# Fitting a nanobody to a bacterial AMP-binding enzyme

The starting design is a 124-residue nanobody that rests all three of its CDR loops, and a little framework, against a bacterial AMP-binding enzyme.

Target sequence: PEGRLIVEGRSKDVINRGGEKIPVEEIENLLLGHPLIRDVALVALADELLGERSCACVLAHGEQVDLASINAWLRERGLAAYKLPDRLQVLREFPLTRLGKVNRKALAEQVLAL

Starting binder: QVQLVESGGSLVQPGGSLRLSCAASGRTDSIILTGWFRQAPGKEREFVAAINWDGDYANYADSAKGRFTLSRDNTKNTVYLQMNSLKPDDTAVYYCAARGPRRYRGYLYGFDYWGQGTQVTVSS

Predicted structure:
Amino acid sequence: PEGRLIVEGRSKDVINRGGEKIPVEEIENLLLGHPLIRDVALVALADELLGERSCACVLAHGEQVDLASINAWLRERGLAAYKLPDRLQVLREFPLTRLGKVNRKALAEQVLAL
Amino acid sequence: QVQLVESGGSLVQPGGSLRLSCAASGRTDSIILTGWFRQAPGKEREFVAAINWDGDYANYADSAKGRFTLSRDNTKNTVYLQMNSLKPDDTAVYYCAARGPRRYRGYLYGFDYWGQGTQVTVSS
Repeated sequence: PEGRLIVEGRSKDVINRGGEKIPVEEIENLLLGHPLIRDVALVALADELLGERSCACVLAHGEQVDLASINAWLRERGLAAYKLPDRLQVLREFPLTRLGKVNRKALAEQVLAL
Repeated sequence: QVQLVESGGSLVQPGGSLRLSCAASGRTDSIILTGWFRQAPGKEREFVAAINWDGDYANYADSAKGRFTLSRDNTKNTVYLQMNSLKPDDTAVYYCAARGPRRYRGYLYGFDYWGQGTQVTVSS
């Protein structure tokens, strides 16, 4: 309903961050190996400078994670620096579709509202 | 595709210790995270601890911190939960769980594979 257009990434999709192709599934899979992370969805956020920026939306097991710590985790596991998430958003739950899948469009809209 | 078998659950007195084991078999090369959950009578299943497959980082629920330790034996595809200073409140069925690569389907509490559970009873 807002004037912003969000292109939801699928698990096999990429985020086009200023011409760089950011592989969503690769990054999500690395983060899913992190013991503090219960679940993750990497979403594209519309960005006036880059076209899109990436946001790692995470559900956590109690302890707070921050962007620097998840990016260190990713670098230690071989992720190239240009692929690192631009933002982190910790949530208590993800919006779901009727089929129980993460509603990435709704999630991106929630993140952009702040 | 992954099978998990827990063992080591027993009756123990308060203050005692137990070591639970979770042996993984099948497509174990796809496992990226393992963990333990527990379910007491009349309560919902709750997170206890998780350890990454490399075995170098673990996360614990508040109720387990300082008393429980996860470890992994890389050569045996086995995860251990060492439980010390056990309390009656720790009485529950303990379930081993494992996470594989993301697939387009729902999974329980963020984990794809589950064992049958092993009973831990802490009672005088």

Numbering runs sequentially along each chain, with no antibody scheme. The binder's L33, A50, N52, Y57 and N59 gather around a target loop at P35, while its R99 hydrogen-bonds to the backbone nearby. Salt bridges join binder D56, K65 and R102 to target R77, E63 and D39, respectively.

All structures and binding outcomes here are computed, and none is measured. Each mutant is made from, and compared with, the best design so far, called the template. Substitutions are always in the binder.

## Around the target's P35 loop

The first mutant is I32->R + A50->V. In CDR1, I32 lies against target L32 and G33, and in CDR2, A50 meets target P35. The pair is predicted to weaken binding greatly. No reliable placement emerges for this mutant, so crowding by the larger side chains is only a guess.

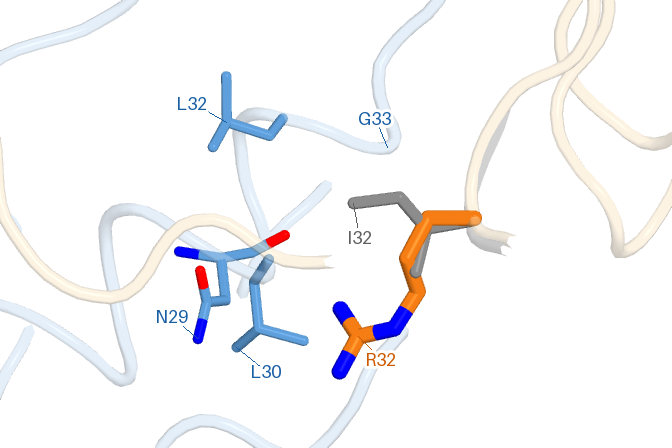
I32->R overlaid on the template's pose, with the old side chain gray, the new one orange, and target N29, L30, L32 and G33 blue. Throughout, dashed lines are the polar contacts of just the one model drawn; the text goes by what most predictions agree on, which may be fewer bonds.

R99->N + G110->N alters CDR3. R99 hydrogen-bonds to the backbone of target L32, I37 and R38, while G110 only grazes target R38. One would expect this mutant to bind far more weakly than the template. Its position is uncertain, but asparagine is plausibly too short to span the backbone groups that arginine reaches.

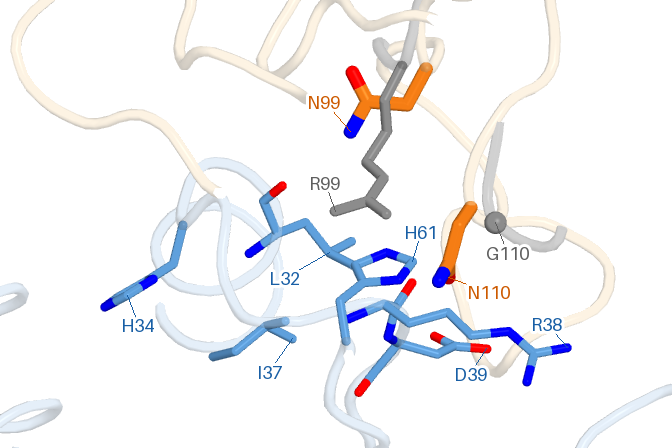
R99->N + G110->N overlaid near target L32, I37, R38 and D39.

I32->V + R99->A trims both the side chain resting on target L32 and G33 and the arginine holding the target backbone. For this binder, predicted association is strongly disfavored relative to the template. There is no dependable structure to inspect. Alanine cannot make side-chain hydrogen bonds, a likely cost, though valine may contribute.

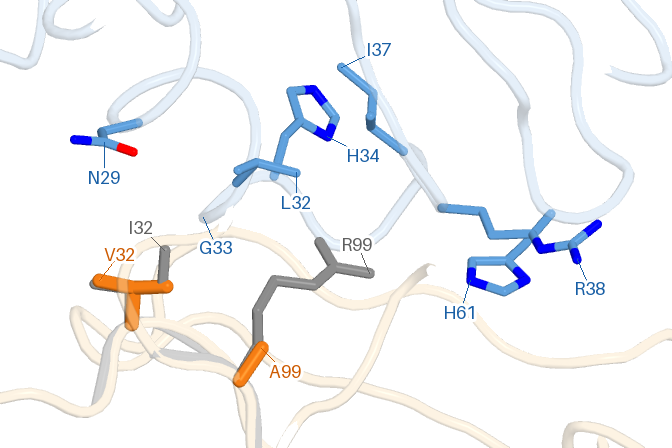
I32->V + R99->A overlaid near target L32, G33, I37 and R38.

R99->L + R102->E replaces the same backbone-binding arginine and the one paired with target D39. When it comes to this pair, modelled binding gets much worse, and the binder finds no convincing seat. Leucine offers bulk without hydrogen-bond donors, and glutamate would presumably be repelled by target D39.

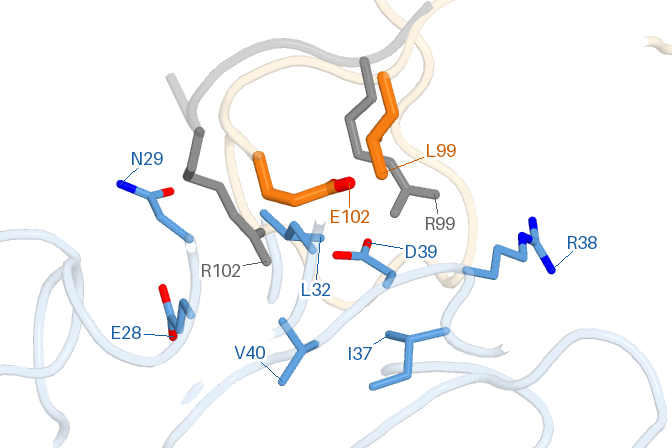
R99->L + R102->E overlaid near target E28, L32, R38 and D39.

In N52->D + G110->N, the original asparagine leans on target P35 and W73, and the glycine skims target R38. Carrying both substitutions, the binder is expected to attach far less firmly. With no trustworthy arrangement, the contacts cannot say whether the new charge or the loss of glycine's flexibility is responsible.

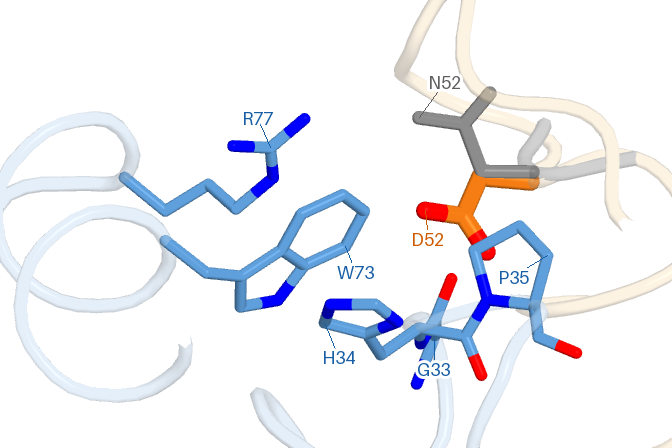
N52->D overlaid near target G33, P35, W73 and R77.

## CDR2 and the reach of CDR3

Next is N59->A + G106->E. N59 touches target P35 and L36 and hydrogen-bonds to the P35 backbone, while G106 has no lasting partner. The prediction is that this pair improves binding, and it becomes the template.

The binder shifts. A59 keeps the P35 and L36 contacts, and E106 settles against target K101, pairing its backbone with that of target V102. Binder R102 gains a salt bridge to target E28, and framework F37 and F47 pick up target H61 and L36, although binder I32 and N52 lose some packing. The wider grip may explain the gain, but neither substitution can be credited alone.

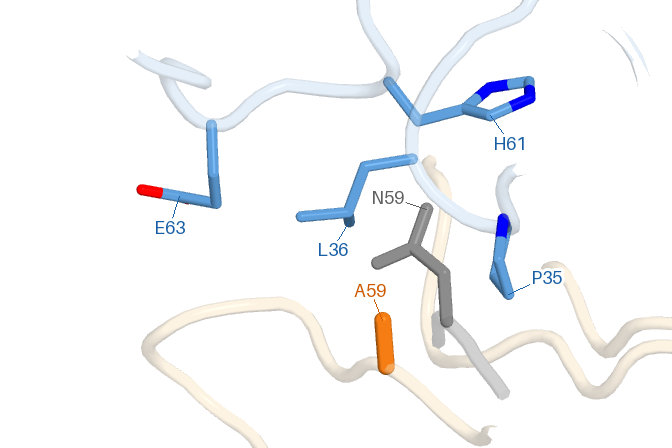
N59->A beside target P35, L36, H61 and E63.

I51->F + A59->V + R99->L changes a residue that brushes target P35, the alanine on target P35 and L36, and the backbone-binding arginine. Together they sharply weaken predicted binding. The geometry is unresolved. Losing arginine's hydrogen bonds is a likely cause, perhaps compounded by extra bulk in CDR2.

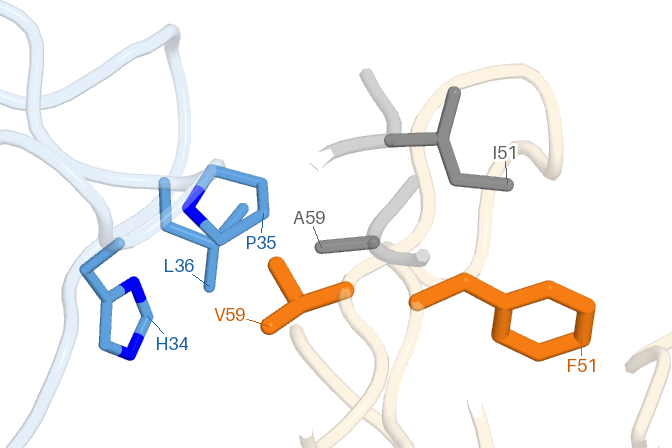
I51->F + A59->V beside target H34, P35 and L36.

R99->W + F111->L exchanges the arginine bonded to target L32, I37 and R38, along with a phenylalanine just within reach of target H61. One would expect much weaker binding than the template's. No clear docking results. Tryptophan is large, but its rigid ring probably cannot imitate arginine's fan of donors.

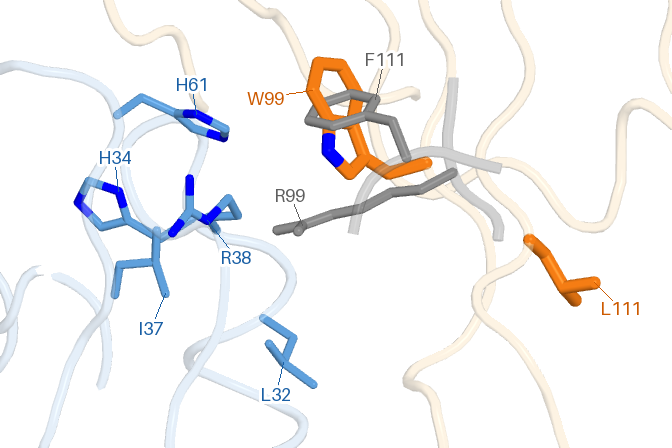
R99->W + F111->L overlaid near target L32, I37, R38 and H61.

L33->R + I51->Q + Y109->H spans all three loops. L33 rests on target P35, I51 lightly touches it, and Y109 lies on target L32 while its backbone bonds to target D39. Computed association is heavily disfavored relative to the template. No placement is reliable, but putting more polar groups against nonpolar surface could be costly.

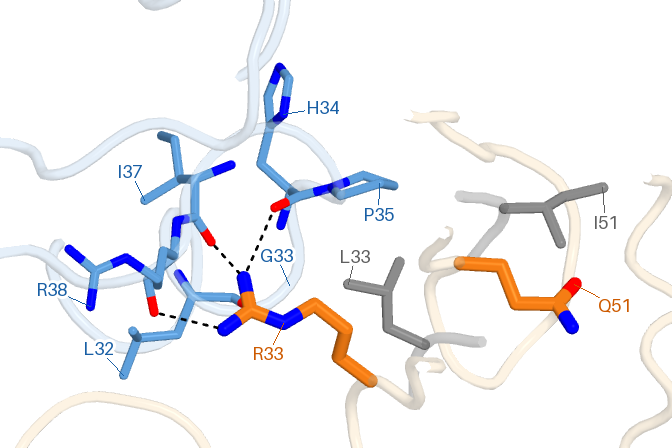
L33->R + I51->Q beside target G33, H34, P35 and I37.

In I32->V + Y107->F, the isoleucine now only grazes target L32, and the tyrosine lies against target G100 and K101. With these two, predicted binding gets worse. V32 remains marginal, F107 has no stable contact, and the binder moves: its R102 leaves target E28 and L32, while its R103 picks up target L32 and D39. The tyrosine hydroxyl may have helped position the loop, though valine's effect cannot be separated.

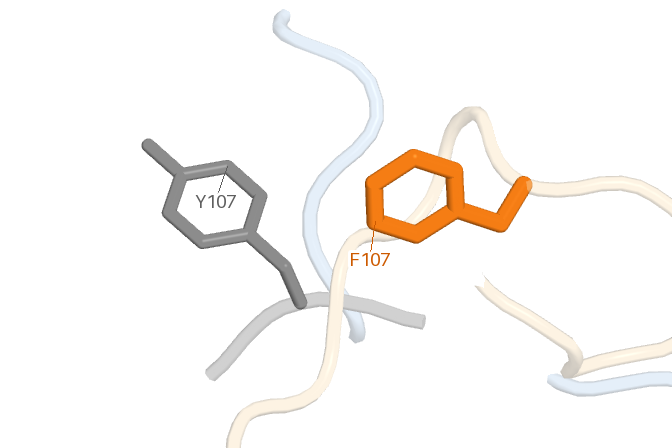
Y107->F, with the template laid onto the mutant's pose and no target residue close enough to draw.

Y57->E + F111->Y replaces a ring sitting on target P35 and W73 and adds a hydroxyl to one skimming target H61. Carrying this pair, the binder is predicted to attach more firmly, so both substitutions join the template.

E57 still touches target W73 and forms a salt bridge with target R77, despite the like charge of target E76 nearby. Binder N52 gains a hydrogen bond to the target's G33 backbone. Y111 remains peripheral, which makes the CDR2 change the likelier explanation, though it is not tested alone.

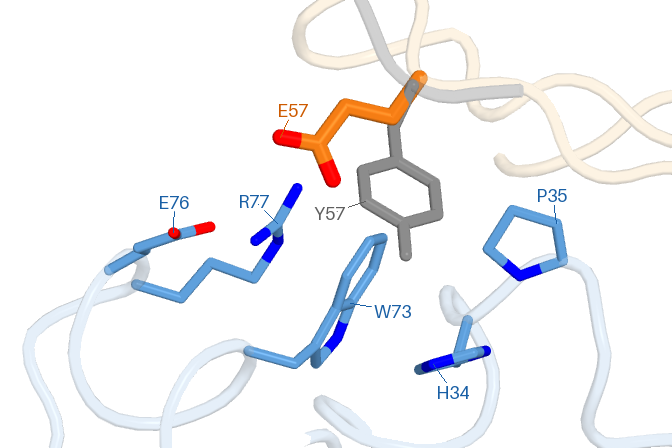
Y57->E beside target P35, W73, E76 and R77.

## CDR3 along target D39 and V102

L33->E + E106->S affects the leucine on target P35 and the glutamate lying along target K101 and V102. By the prediction, it severely impairs binding, leaving no well-defined complex. Serine could in principle keep the backbone hydrogen bond, so a charge beside the proline or reduced packing on K101 seems a likelier cause.

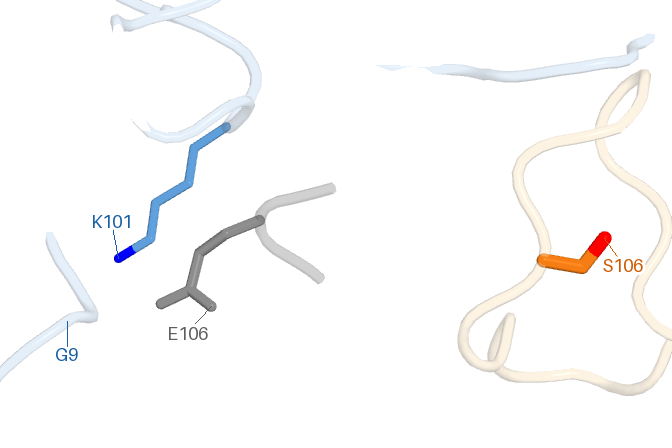
E106->S overlaid near target G9 and K101.

In A58->V + R102->K + Y111->H, A58 and Y111 make only glancing contact with target P35 and H61. R102 pairs with target E28 and rests on target L32, close to the target's own R104. This trio greatly weakens computed binding. K102 keeps L32 but pairs with target D39 instead, while V58 and H111 stay marginal. Lysine may be a poor stand-in for arginine's broad tip, but these modest contact changes do not explain so large a drop.

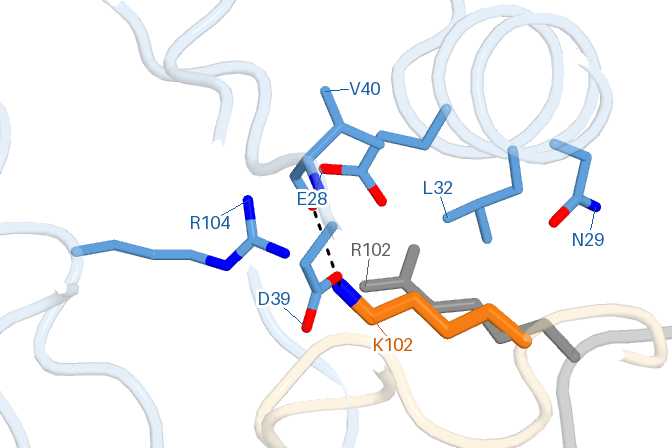
R102->K beside target E28, L32, D39 and R104.

Y107->H + L108->R + Y109->P rewrites a continuous stretch. Y107 touches target G100 and K101; L108 touches target D39, F94, L96 and V102; and Y109 meets target L32 and D39. One would expect this mutant to bind more tightly, and it becomes the template.

The roles are redistributed. H107 hydrogen-bonds to target D39 and pairs backbones with target V102. R108 reaches the backbone of target L99 and lies along target K101, while P109 takes over the nonpolar patch at target L96 and V102. Binder R99 also gains a bond to the target's H34 backbone. Proline may stiffen the loop in a useful shape, but the result belongs to all three substitutions.

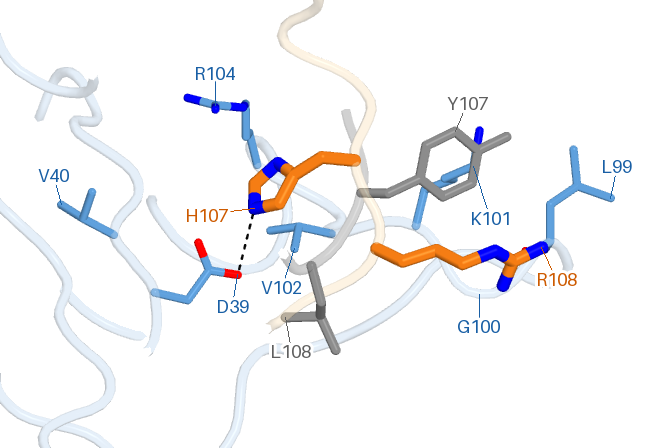
Y107->H + L108->R beside target D39, L99, K101 and V102.

A58->T + Y104->G changes an alanine at the fringe of target P35 and a tyrosine with no consistent target contact. For this binder, predicted association is on par with the template, which is kept. T58 stays at the fringe, G104 brushes target E25, and binder E106 gains a salt bridge to target K101 without evident benefit. Neither replaced side chain appears to carry much of the interface.

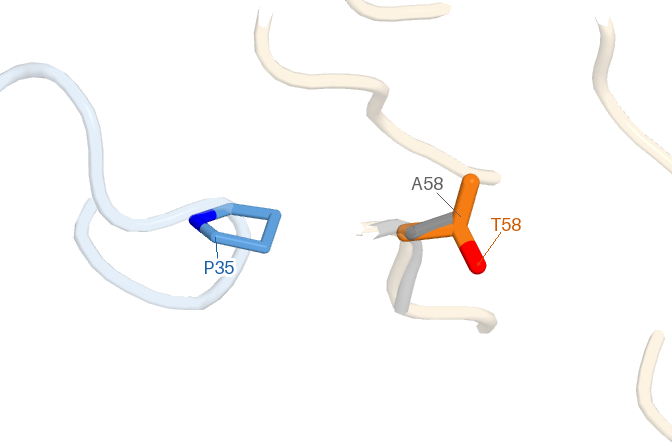
A58->T beside target P35.

## CDR3 and the target's backbone

In R99->G + E106->Y + P109->I, the arginine bonds to the backbone of target L32, H34, I37 and R38. E106 now sits near the like-charged target E8, and P109 covers target L96 and V102. Here modelled binding gets much worse, with no credible bound arrangement. Removing both arginine's hydrogen bonds and proline's rigidity may outweigh any relief of charge repulsion.

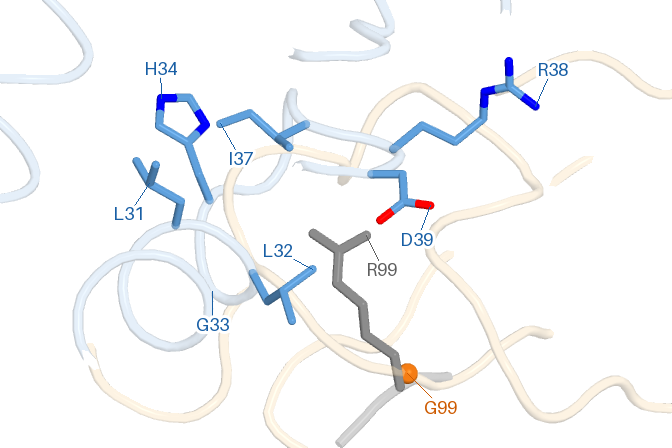
R99->G overlaid near target L32, H34, I37 and R38.

L33->M + R99->L + H107->S alters the leucine on target P35, that same arginine, and the histidine bonded to target D39 and V102. Carrying these, the binder is expected to attach much less firmly. M33 spreads across target G33, H34 and P35, but L99 merely rests on target L32, and S107 hardly reaches target K101 and V102. The added packing apparently cannot replace the lost hydrogen bonds.

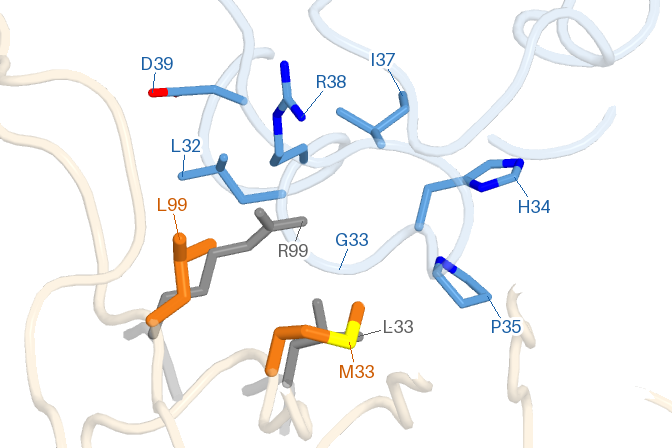
L33->M + R99->L beside target L32, G33, H34, P35 and R38.

R99->V + R105->E + H107->R again changes the backbone-binding arginine and the histidine at target D39. It also replaces R105, which lies against target K12, D13 and R104 and hydrogen-bonds to the K12 backbone. The combination is predicted to impair binding.

V99 keeps only target L32, and E105 makes just a backbone hydrogen bond to target K101. R107, however, forms salt bridges with target E28 and D39, as binder R102 loses E28. Those new bridges may be why the drop is smaller than in other mutants lacking R99.

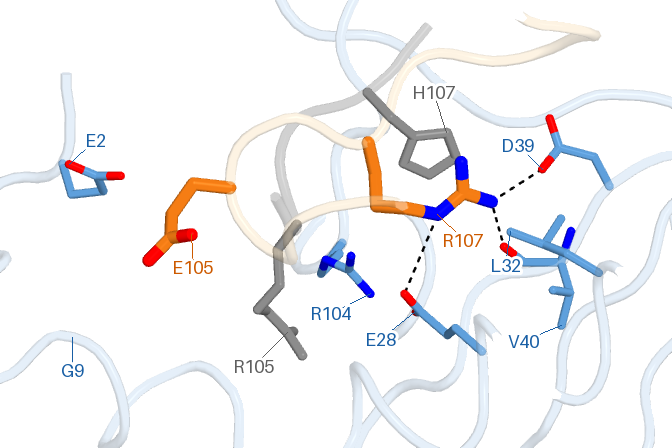
R105->E + H107->R with target G9, E28, D39, V40 and R104.

R105->G + H107->Y removes the side chain at target K12 and D13 and enlarges the ring at target D39 and V102. The pair weakens predicted binding. Y107 preserves histidine's hydrogen bonds and adds one to the target's V40 backbone, while G105 bonds through its backbone to target K101. Binder R102 loses its links to target E28 and V40. Tyrosine may be competing with R102 for that site, or the missing R105 contacts may be the main cost.

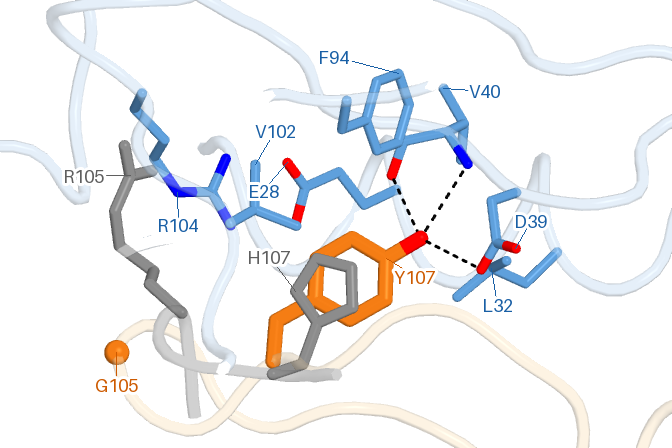
R105->G + H107->Y with target E28, D39, V40, V102 and R104.

## What this target wants

The best design carries N59->A + G106->E, Y57->E + F111->Y, and Y107->H + L108->R + Y109->P. It is predicted to bind far better than the starting design, with a confidently modelled interface.

Final binder: QVQLVESGGSLVQPGGSLRLSCAASGRTDSIILTGWFRQAPGKEREFVAAINWDGDEAAYADSAKGRFTLSRDNTKNTVYLQMNSLKPDDTAVYYCAARGPRRYREHRPGYDYWGQGTQVTVSS

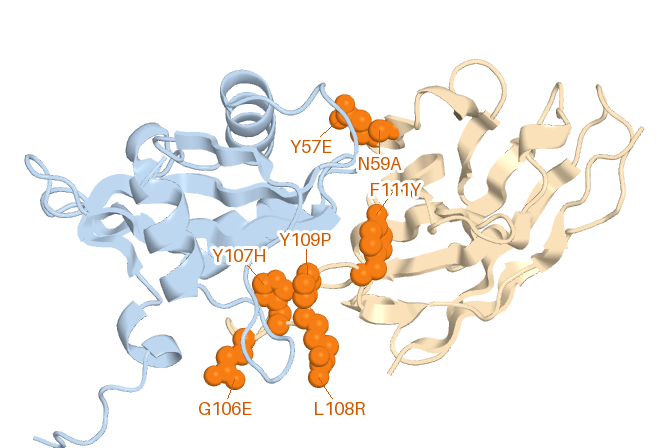
The whole final complex, with the target pale blue, the binder pale orange, and side chains that differ from the start as orange spheres.

The predictions most consistently favor arginine at binder position 99, donating hydrogen bonds to the target backbone between L32 and R38. Every mutant replacing it fares worse, although each has other substitutions too. They also favor binder R102 at the acidic patch of target E28 and D39, and binder R105 reaching target K12.

Further along CDR3, the favored combination is histidine at 107 to bond with target D39, arginine at 108 to reach the target backbone, and proline at 109 against target L96 and V102. Around target P35, the preferred binder surface is nonpolar, with L33 and the small A50 and A59, flanked by a neutral N52 and by E57 at target W73.

The predictions argue against new charges at binder positions 32, 33 and 52, added bulk at 50 and 59, and trading CDR3's hydrogen bonds for nonpolar packing. Because the substitutions come in groups, these preferences are firmer for the combinations than for any single residue.